# Nanobody design against an Asgard DUF2283 protein

The starting design is a 124-residue nanobody (VHH) modelled against a DUF2283 domain-containing protein from the Asgard group, possibly a single domain of it. All structures and binding outcomes here are computed predictions, not measurements.

Target sequence: MNISYDRVADALYIKFSNENIAESDEISDGIILDYNKDGKIIGIEILNYSKRNIDLNKLIMLHEEEIVAEVAVCR

Starting design: QVQLVESGGGLVQAGDSLRLACAASGITFSTYNMGWFRQAPGKEREYIARIGFNGRPTYYADSVKGRYTISRDNAKNTAYLQMNSLKPEDTANYYCAAADILYLPPSEEGYAYWGQGTQVTVSS

Here is the predicted structure of the unmutated complex.
């Protein structure tokens, strides 16, 4: 898992795989899930990151399913 | 231990509406993506609709677009398929299916859990 933050765009990206994105789904405003061609999640895009209450230290200790569930409820 | 149970099928006339329900147990329903499929006798199973765990519809087949609406009620652990303007060609056995939050399946192969099916028959 690789996590990157763009300070200019205020965007966090959580990368589970280096595979190409086949489909993306914006599950809430500024929270985007990226999927490969088989429908497996490969990454999460979080816009307006600094305005959210997301604990990165907690996220890095979670399994992928738990990370997705945590960000799905973010505001 | 996981169980999906479809209900709401029956015999109706062309132009009628039906609402199918898919009651889920043995999973944390709010973290599952749901799909509806149908299979007419002698035909391959058709992927007709998909709804995300967040309640957003993400797919409709062209054959049903504009006539069918997929929805869910996470408090009731139930997915729904509202079918309007039914045609004789909609006659099929209808199945719900579930995939965990890590999968948004583009086809039936990605779904881990399946219901038994409910029959819909549309007479002319």
């Amino acid at each position: 898992m690789n996590i990157s933050y763009d300070r200019v765009a205020d965007a966090l990206y959580i990368k589970f795989s280096n595979e190409n994105i086949a489909e993306s789904d914006e599950i809430s405003d500024g929270i985007i899930l990226d999927y490969n061609k088989d429908g497996k999640i490969i990454g999460i895009e979080i816009l307006n990151y600094s305005k959210r209450n997301i604990d990165l230290n907690k996220l890095i200790m979670l399994h992928e399913e738990e990370i997705v569930a945590e960000v799905a409820v973010c505001r | 231990q996981v169980q999906l149970v479809e209900s709401g099928g029956g015999l109706v006339q062309a132009g009628d509406s039906l609402r199918l329900a898919c009651a889920a147990s043995g999973i944390t329903f709010s973290t599952y993506n749901m799909g509806w499929f149908r299979q007419a006798p002698g035909k391959e199973r058709e992927y007709i609709a998909r709804i995300g765990f967040n309640g957003r519809p993400t797919y409709y087949a062209d054959s049903v677009k504009g006539r069918y609406t997929i929805s869910r009620d996470n408090a009731k652990n139930t997915a729904y398929l509202q079918m309007n303007s039914l045609k004789p060609e909609d006659t099929a056995n209808y199945y719900c299916a579930a995939a965990d939050i890590l999968y948004l399946p583009p086809s039936e192969e990605g779904y881990a859990y399946w219901g038994q099916g409910t029959q819909v028959t549309v007479s002319s």

Numbering is sequential along each chain and follows no antibody scheme. The binder's CDR2 faces target strand residues, including Glu23, Ile27 and Leu33. Its CDR3 runs from the target helix at Glu65–Ala69 to the loop at Asp38–Ile41, forming backbone hydrogen bonds with that loop. Each trial is built on and compared with the reference, the best design so far. Mutations are always in the binder.

## Trial 1: Leu102Phe

Leu102 in CDR3 shares a backbone hydrogen bond with target Ile41 and lies against that residue, Glu64 and Glu65. The read on Leu102Phe is a probable loss in predicted affinity. Phenylalanine keeps these contacts and adds target Val68, but binder Ile101 loses target Glu65. The ring may crowd its neighbour, and leucine stays.

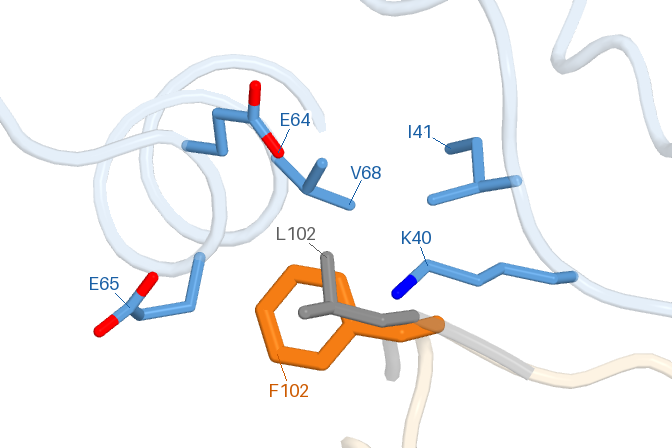
Leu102Phe beside target Ile41, Glu64, Glu65 and Val68, with the old side chain gray, the new one orange and target residues blue. Throughout, dashed lines are the polar contacts of just the one model drawn; the text follows the consensus of the predictions, so the two can differ.

## Trial 2: Leu104Phe

Leu104 in CDR3 rests on target Tyr35 and hydrogen-bonds, backbone to backbone, with target Gly39. Under Leu104Phe, predicted affinity barely moves. Both interactions survive. CDR2 gains contacts while the binder loses some packing against target Ile41 and Asp38, changes that may offset each other. The mutation is not kept.

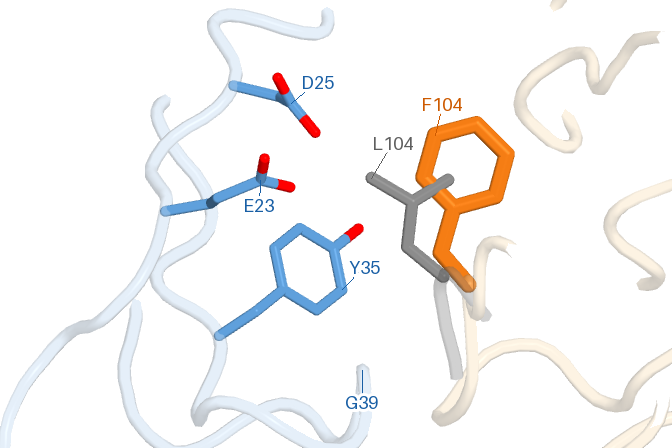
Leu104Phe with target Glu23, Asp25, Tyr35 and Gly39.

## Trial 3: Pro106Gly

Pro106 in CDR3 sits against target Asp38. With Pro106Gly installed, the binder is predicted to be inferior. Glycine makes no lasting contact with the target. Removing the proline ring probably also loosens CDR3, so proline is retained.

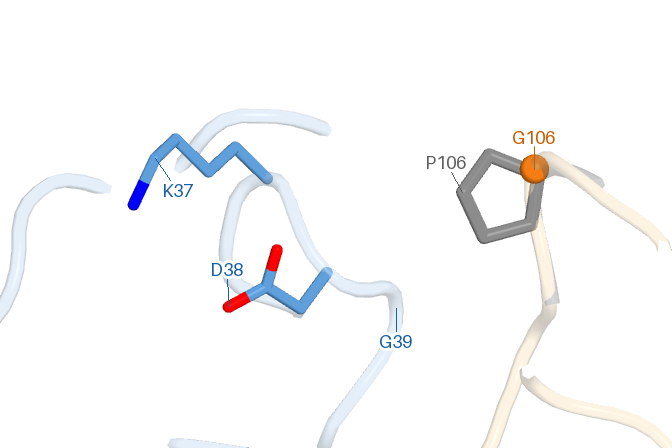
Pro106Gly near target Lys37, Asp38 and Gly39.

## Trial 4: Thr31Ile + Asp100Thr

Neither Thr31 in CDR1 nor Asp100 in CDR3 touches the target consistently. The prediction for this pair is a large loss in affinity, and it is discarded. The new residues also stay off the target, yet binder Arg56 loses its hydrogen bond to the target Glu26 backbone and binder Ile101 loses target Glu65. An indirect effect on loop shape is plausible, but neither mutation can be singled out.

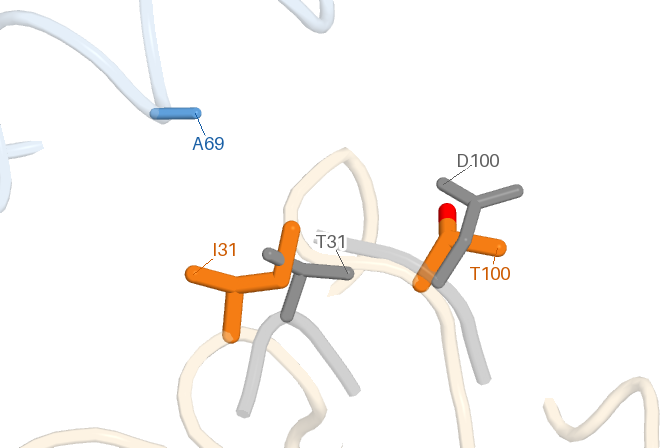
Thr31Ile + Asp100Thr, shown with target Ala69.

## Trial 5: Tyr103Arg

Tyr103 in CDR3 lies along target Lys40. Under Tyr103Arg, modelled affinity stays about level. Arginine keeps the contact despite bringing a positive charge close to the lysine. Its long aliphatic stem may stand in for the ring, but with no gain, tyrosine remains.

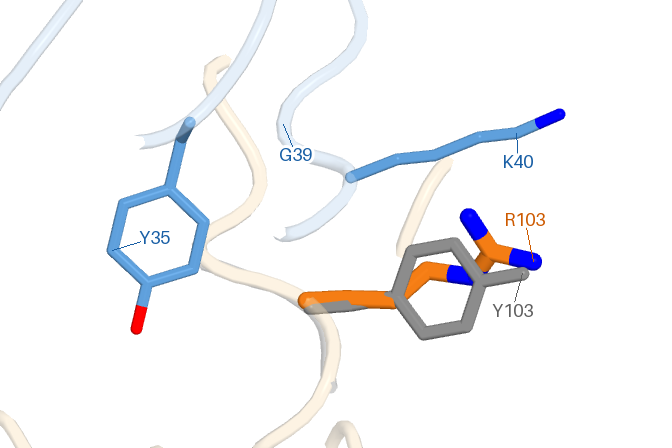
Tyr103Arg with target Tyr35, Gly39 and Lys40.

## Trial 6: Ile101Thr

Ile101 in CDR3 covers Glu65, Val68 and Ala69 on the target helix. With Ile101Thr installed, the binder is expected to be far inferior. Threonine reaches only Val68, and a new salt bridge from binder Arg56 to target Asp25 does not compensate. This patch appears to need more nonpolar surface than threonine offers, and the reference stands.

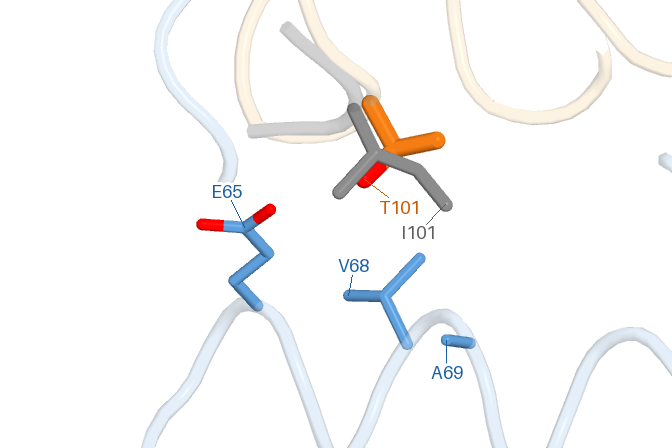
Ile101Thr against target Glu65, Val68 and Ala69.

## Trial 7: Pro106Phe

This trial replaces Pro106, the binder's contact with target Asp38, with an aromatic residue. Pro106Phe reads as a loss in predicted affinity and is dropped. The ring spreads over target Glu23, Lys37, Asp38 and Gly39, but CDR2 rearranges its contacts, losing the salt bridge from Arg50 to target Glu23. Since glycine also fares worse, proline's compact, rigid shape seems to matter more than contact area.

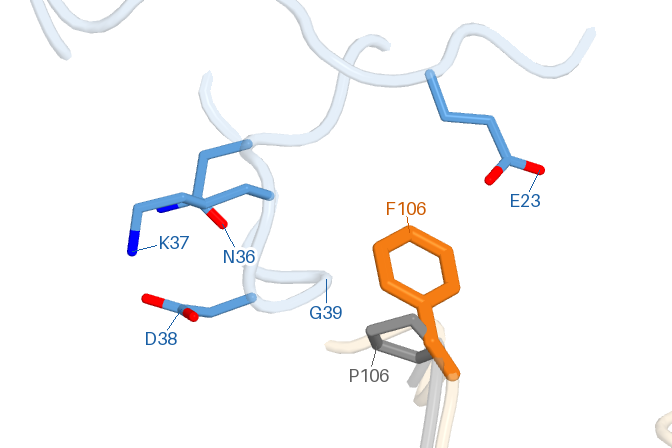
Pro106Phe with target Glu23, Lys37, Asp38 and Gly39.

## Trial 8: Arg50Gly

Arg50 in CDR2 forms a salt bridge with target Glu23. Under Arg50Gly, predicted affinity moves downward. Glycine no longer reaches the target, although binder Arg56 picks up target Asp25. Losing the charge pair is the likely cost, and arginine is kept.

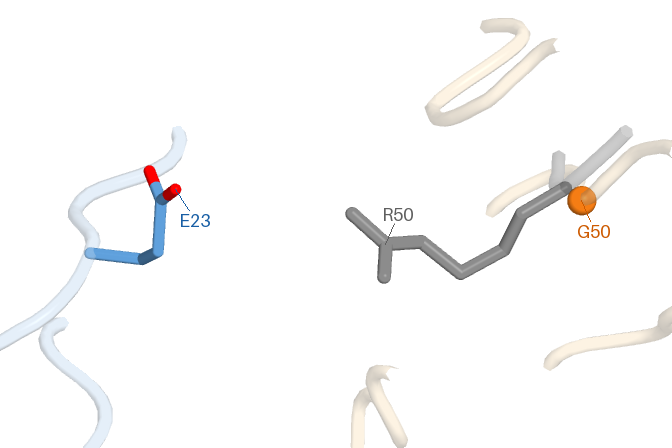
Arg50Gly opposite target Glu23.

## Trial 9: Phe53Tyr

Phe53 in CDR2 nestles among target Ile27, Leu33 and Ala72. With Phe53Tyr installed, the model gives an inferior binder. Tyrosine hydrogen-bonds to the target Ala72 backbone but gives up Leu33, and CDR3 loses some contact with target Glu64 and Glu65. Satisfying the hydroxyl may draw the ring out of its hydrophobic seat, so phenylalanine stays.

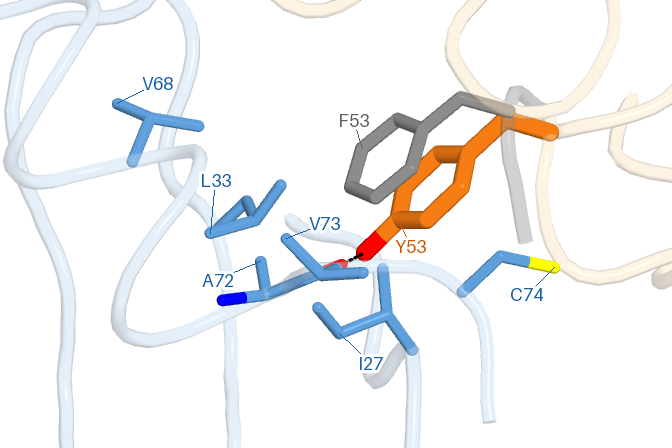
Phe53Tyr among target Ile27, Leu33, Val68 and Ala72.

## Trial 10: Arg50Trp + Phe53Met

In CDR2, Arg50 pairs with target Glu23, while Phe53 contacts target Ile27, Leu33 and Ala72. The predicted result is a large drop in affinity, and the pair is set aside. The variant cannot be placed reliably on the target, so its contacts are unknown. Losing a salt bridge and an aromatic contact together could be responsible, in unknown proportions.

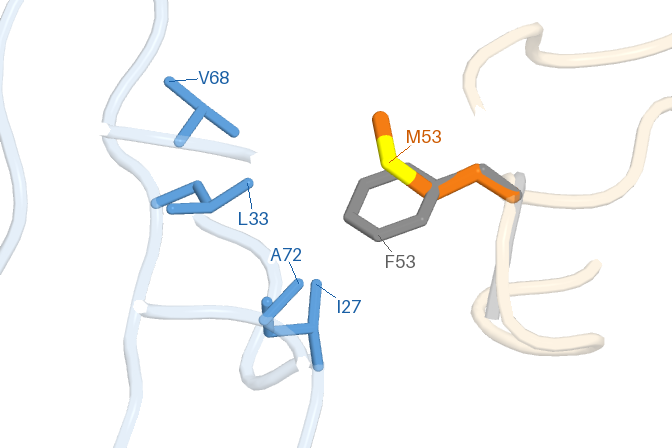
Phe53Met near target Ile27, Leu33, Val68 and Ala72, with the variant laid onto the earlier design's pose.

## Trial 11: Leu104Pro

Leu104 meets target Tyr35 with its side chain and target Gly39 with its backbone. Under Leu104Pro, expected affinity falls steeply, and no dependable binding mode emerges. Proline lacks an amide hydrogen and restricts the backbone, which probably disrupts pairing with the target loop. Leucine remains.

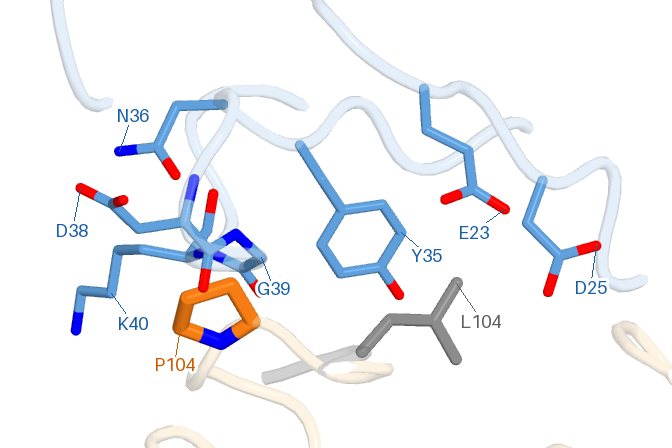
Leu104Pro near target Tyr35 and Gly39, with the variant superimposed on the earlier design's pose.

## Trial 12: Leu104Ile

Here Leu104, still engaging target Tyr35 and Gly39, is exchanged for its isomer. With Leu104Ile installed, the binder is predicted to be much weaker, and the mutation is dropped. The local contacts persist, but binder Arg50 loses target Glu23 as binder Arg56 gains target Asp25. Branching next to the backbone may shift the fit, though the contacts do not fully explain so large a loss.

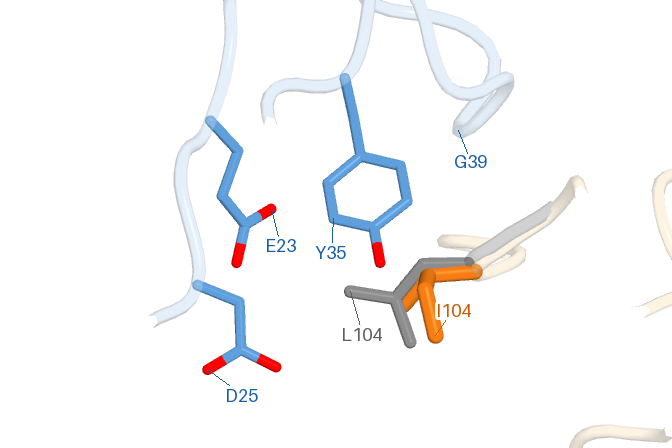
Leu104Ile with target Glu23, Asp25, Tyr35 and Gly39.

## Trial 13: Asn54Phe + Ile101Phe

Asn54 in CDR2 touches target Ile27 and hydrogen-bonds to its backbone, while Ile101 covers target Glu65, Val68 and Ala69. The read on this pair is a gain in predicted affinity, and it becomes the reference.

Phe54 trades the hydrogen bond for packing across target Asp25 and Ile27. Phe101 lies on target Val68, Ala69 and Val73. Binder Thr31 and Phe53 now reach Val73 too, with Phe53 leaving target Ile27 and Ala72. Fuller coverage of the hydrophobic helix face may explain the gain, but neither mutation is tested alone.

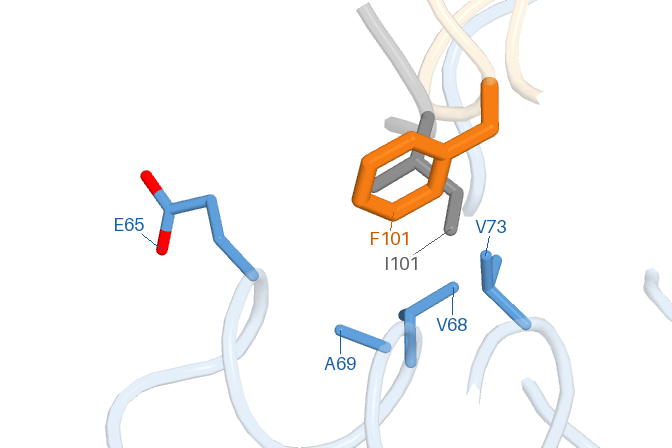
Ile101Phe against target Glu65, Val68, Ala69 and Val73.

## Trial 14: Leu104Phe

In the new reference, Leu104 still engages target Tyr35 and Gly39. Under Leu104Phe, predicted affinity moves sharply downward, so leucine stays. Phenylalanine keeps both contacts, but the binder shifts: Thr31 loses target Val73, Phe53 loses target Leu33 and Phe54 loses target Asp25, while other contacts form along the target strand. The same mutation is neutral in trial 2, which suggests that the added rings at 54 and 101 leave less freedom to accommodate another.

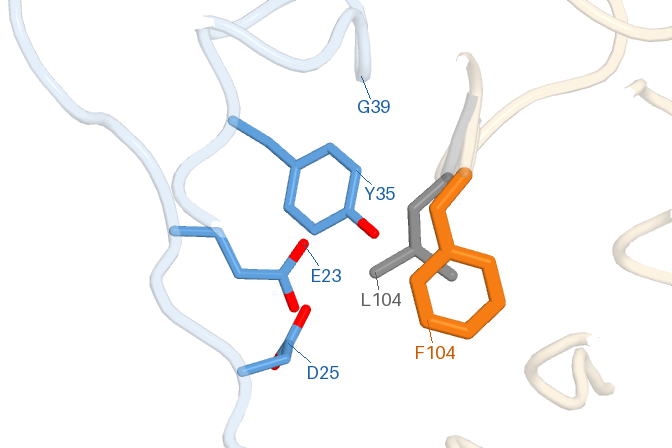
Leu104Phe beside target Glu23, Asp25, Tyr35 and Gly39.

## Trial 15: Phe54Ile

Phe54 spans target Asp25 and Ile27. With Phe54Ile installed, the binder is expected to be far inferior, and the reference is unchanged. Isoleucine keeps only Ile27, while binder Phe53 regains that residue and binder Pro57 meets target Asp25. These modest changes do not explain the drop. A β-branched side chain may suit this part of CDR2 poorly.

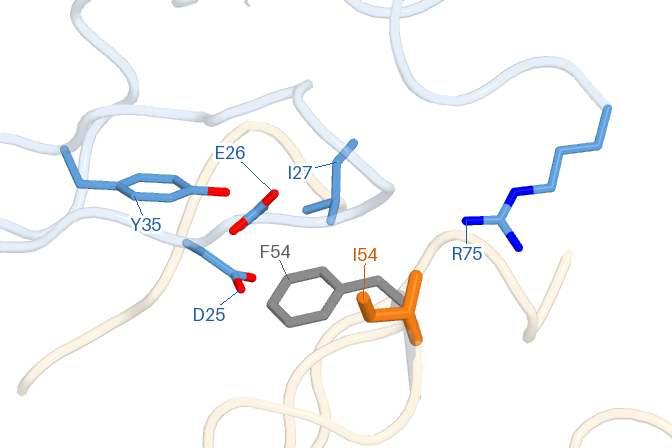
Phe54Ile with target Asp25, Glu26, Ile27 and Tyr35.

## Trial 16: Phe54Ser

The Phe54 ring over target Asp25 and Ile27 is replaced with a small polar side chain. Phe54Ser comes out as a gain in predicted affinity and is carried forward as the reference.

Serine touches only target Ile27. Elsewhere, binder Phe53 returns to Ile27, Phe101 gains a backbone hydrogen bond to target Tyr35, and Leu104 reaches target Glu23. A small residue may let both loops settle closer. Isoleucine also restores the Phe53 contact, so that alone cannot account for the gain.

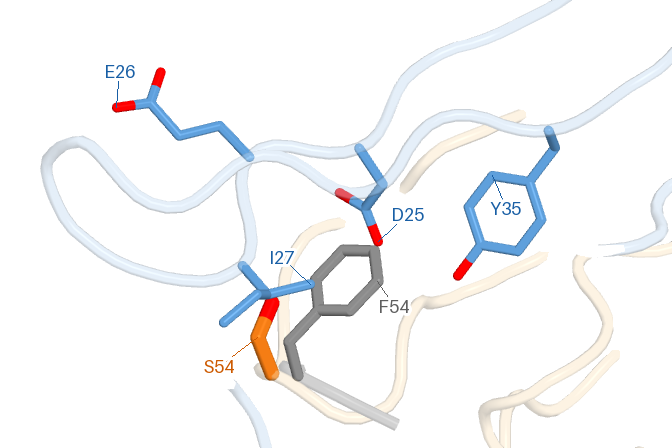
Phe54Ser with target Asp25, Glu26, Ile27 and Tyr35.

## Trial 17: Arg50Tyr

Arg50 still forms its salt bridge with target Glu23. Under Arg50Tyr, modelled affinity falls a long way, and the bound position becomes uncertain. Tyrosine removes the positive charge, as glycine does, and adds rigid bulk that may be hard to fit. Arginine is retained.

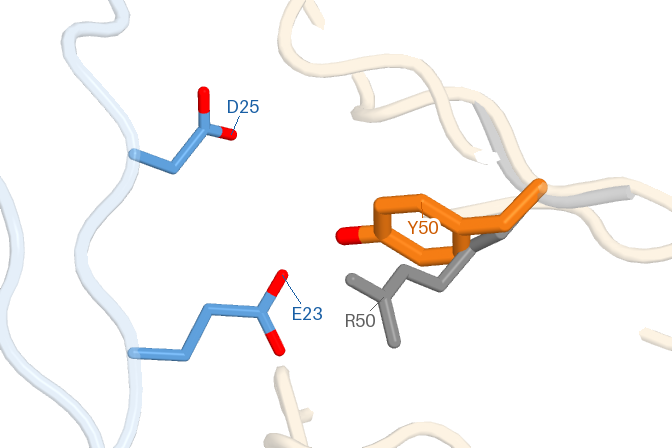
Arg50Tyr near target Glu23 and Asp25, with the variant overlaid on the earlier design's pose.

## Trial 18: Leu102Phe + Tyr103Ala

Leu102 hydrogen-bonds to the target Ile41 backbone and contacts target Ile41, Glu65 and Val68, while Tyr103 lies along target Lys40. With both mutations installed, the binder is predicted to be much worse, and neither is kept. Phe102 preserves leucine's contacts, but Ala103 leaves Lys40 and only grazes target Tyr35 and Gly39. Binder Phe53 also loses target Val73. Leu102Phe is unfavorable alone in trial 1, so the shorter side chain at 103 may be only part of the cause.

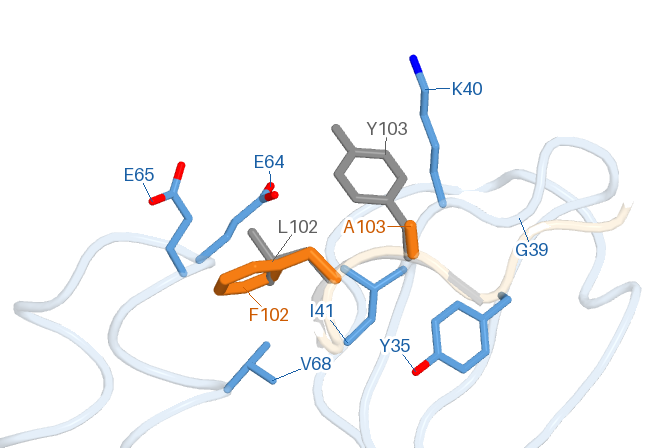
Leu102Phe + Tyr103Ala with target Tyr35, Gly39, Lys40, Ile41, Glu65 and Val68.

## Trial 19: Arg50His + Arg56Lys

In the reference, these CDR2 arginines form salt bridges, Arg50 with target Glu23 and Arg56 with target Asp25. The read on this pair is a large loss in predicted affinity, and it is discarded. The model settles on no trustworthy complex. Histidine is shorter and mostly neutral, and lysine keeps the charge without arginine's broad hydrogen-bonding head. Either could weaken the hold on the acidic strand.

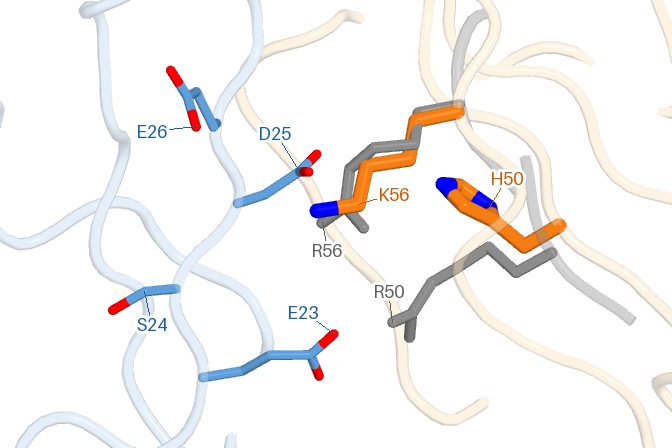
Arg50His + Arg56Lys beside target Glu23, Ser24, Asp25 and Glu26.

## Final design

The best design is the one from trial 16, which differs from the start by Asn54Ser + Ile101Phe. It is predicted to bind far better than the starting design, and its interface is modelled with confidence.

Final sequence: QVQLVESGGGLVQAGDSLRLACAASGITFSTYNMGWFRQAPGKEREYIARIGFSGRPTYYADSVKGRYTISRDNAKNTAYLQMNSLKPEDTANYYCAAADFLYLPPSEEGYAYWGQGTQVTVSS

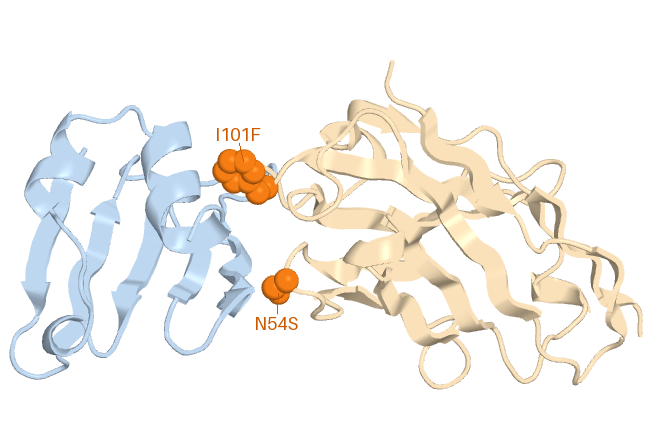
The final complex, with the target pale blue, the binder pale orange and side chains that differ from the start as orange spheres.

## What the predictions favor

On the target's acidic strand, the predictions favor arginine at binder position 50, paired with target Glu23. Every variant replacing it fares worse. Binder Arg56 pairs with target Asp25, although its contribution is never isolated.

The target's hydrophobic surface favors nonpolar bulk. Binder Phe53 covers target Ile27, Leu33 and Val73, and binder Phe101 covers target Val68, Ala69 and Val73. Tyrosine at 53 and threonine at 101 both lower predicted affinity. At binder position 54, small, polar serine is preferred to phenylalanine and especially to isoleucine.

Along the target loop, the predictions favor Leu102 and Leu104 in CDR3, with their backbone hydrogen bonds to target Ile41 and Gly39. Binder position 103 accepts tyrosine or arginine against target Lys40, and proline suits position 106 beside target Asp38. Substitutions to avoid here are phenylalanine at 102, proline or isoleucine at 104, and glycine or phenylalanine at 106. Phenylalanine at 104 is at best neutral, and its cost depends on the rest of the interface.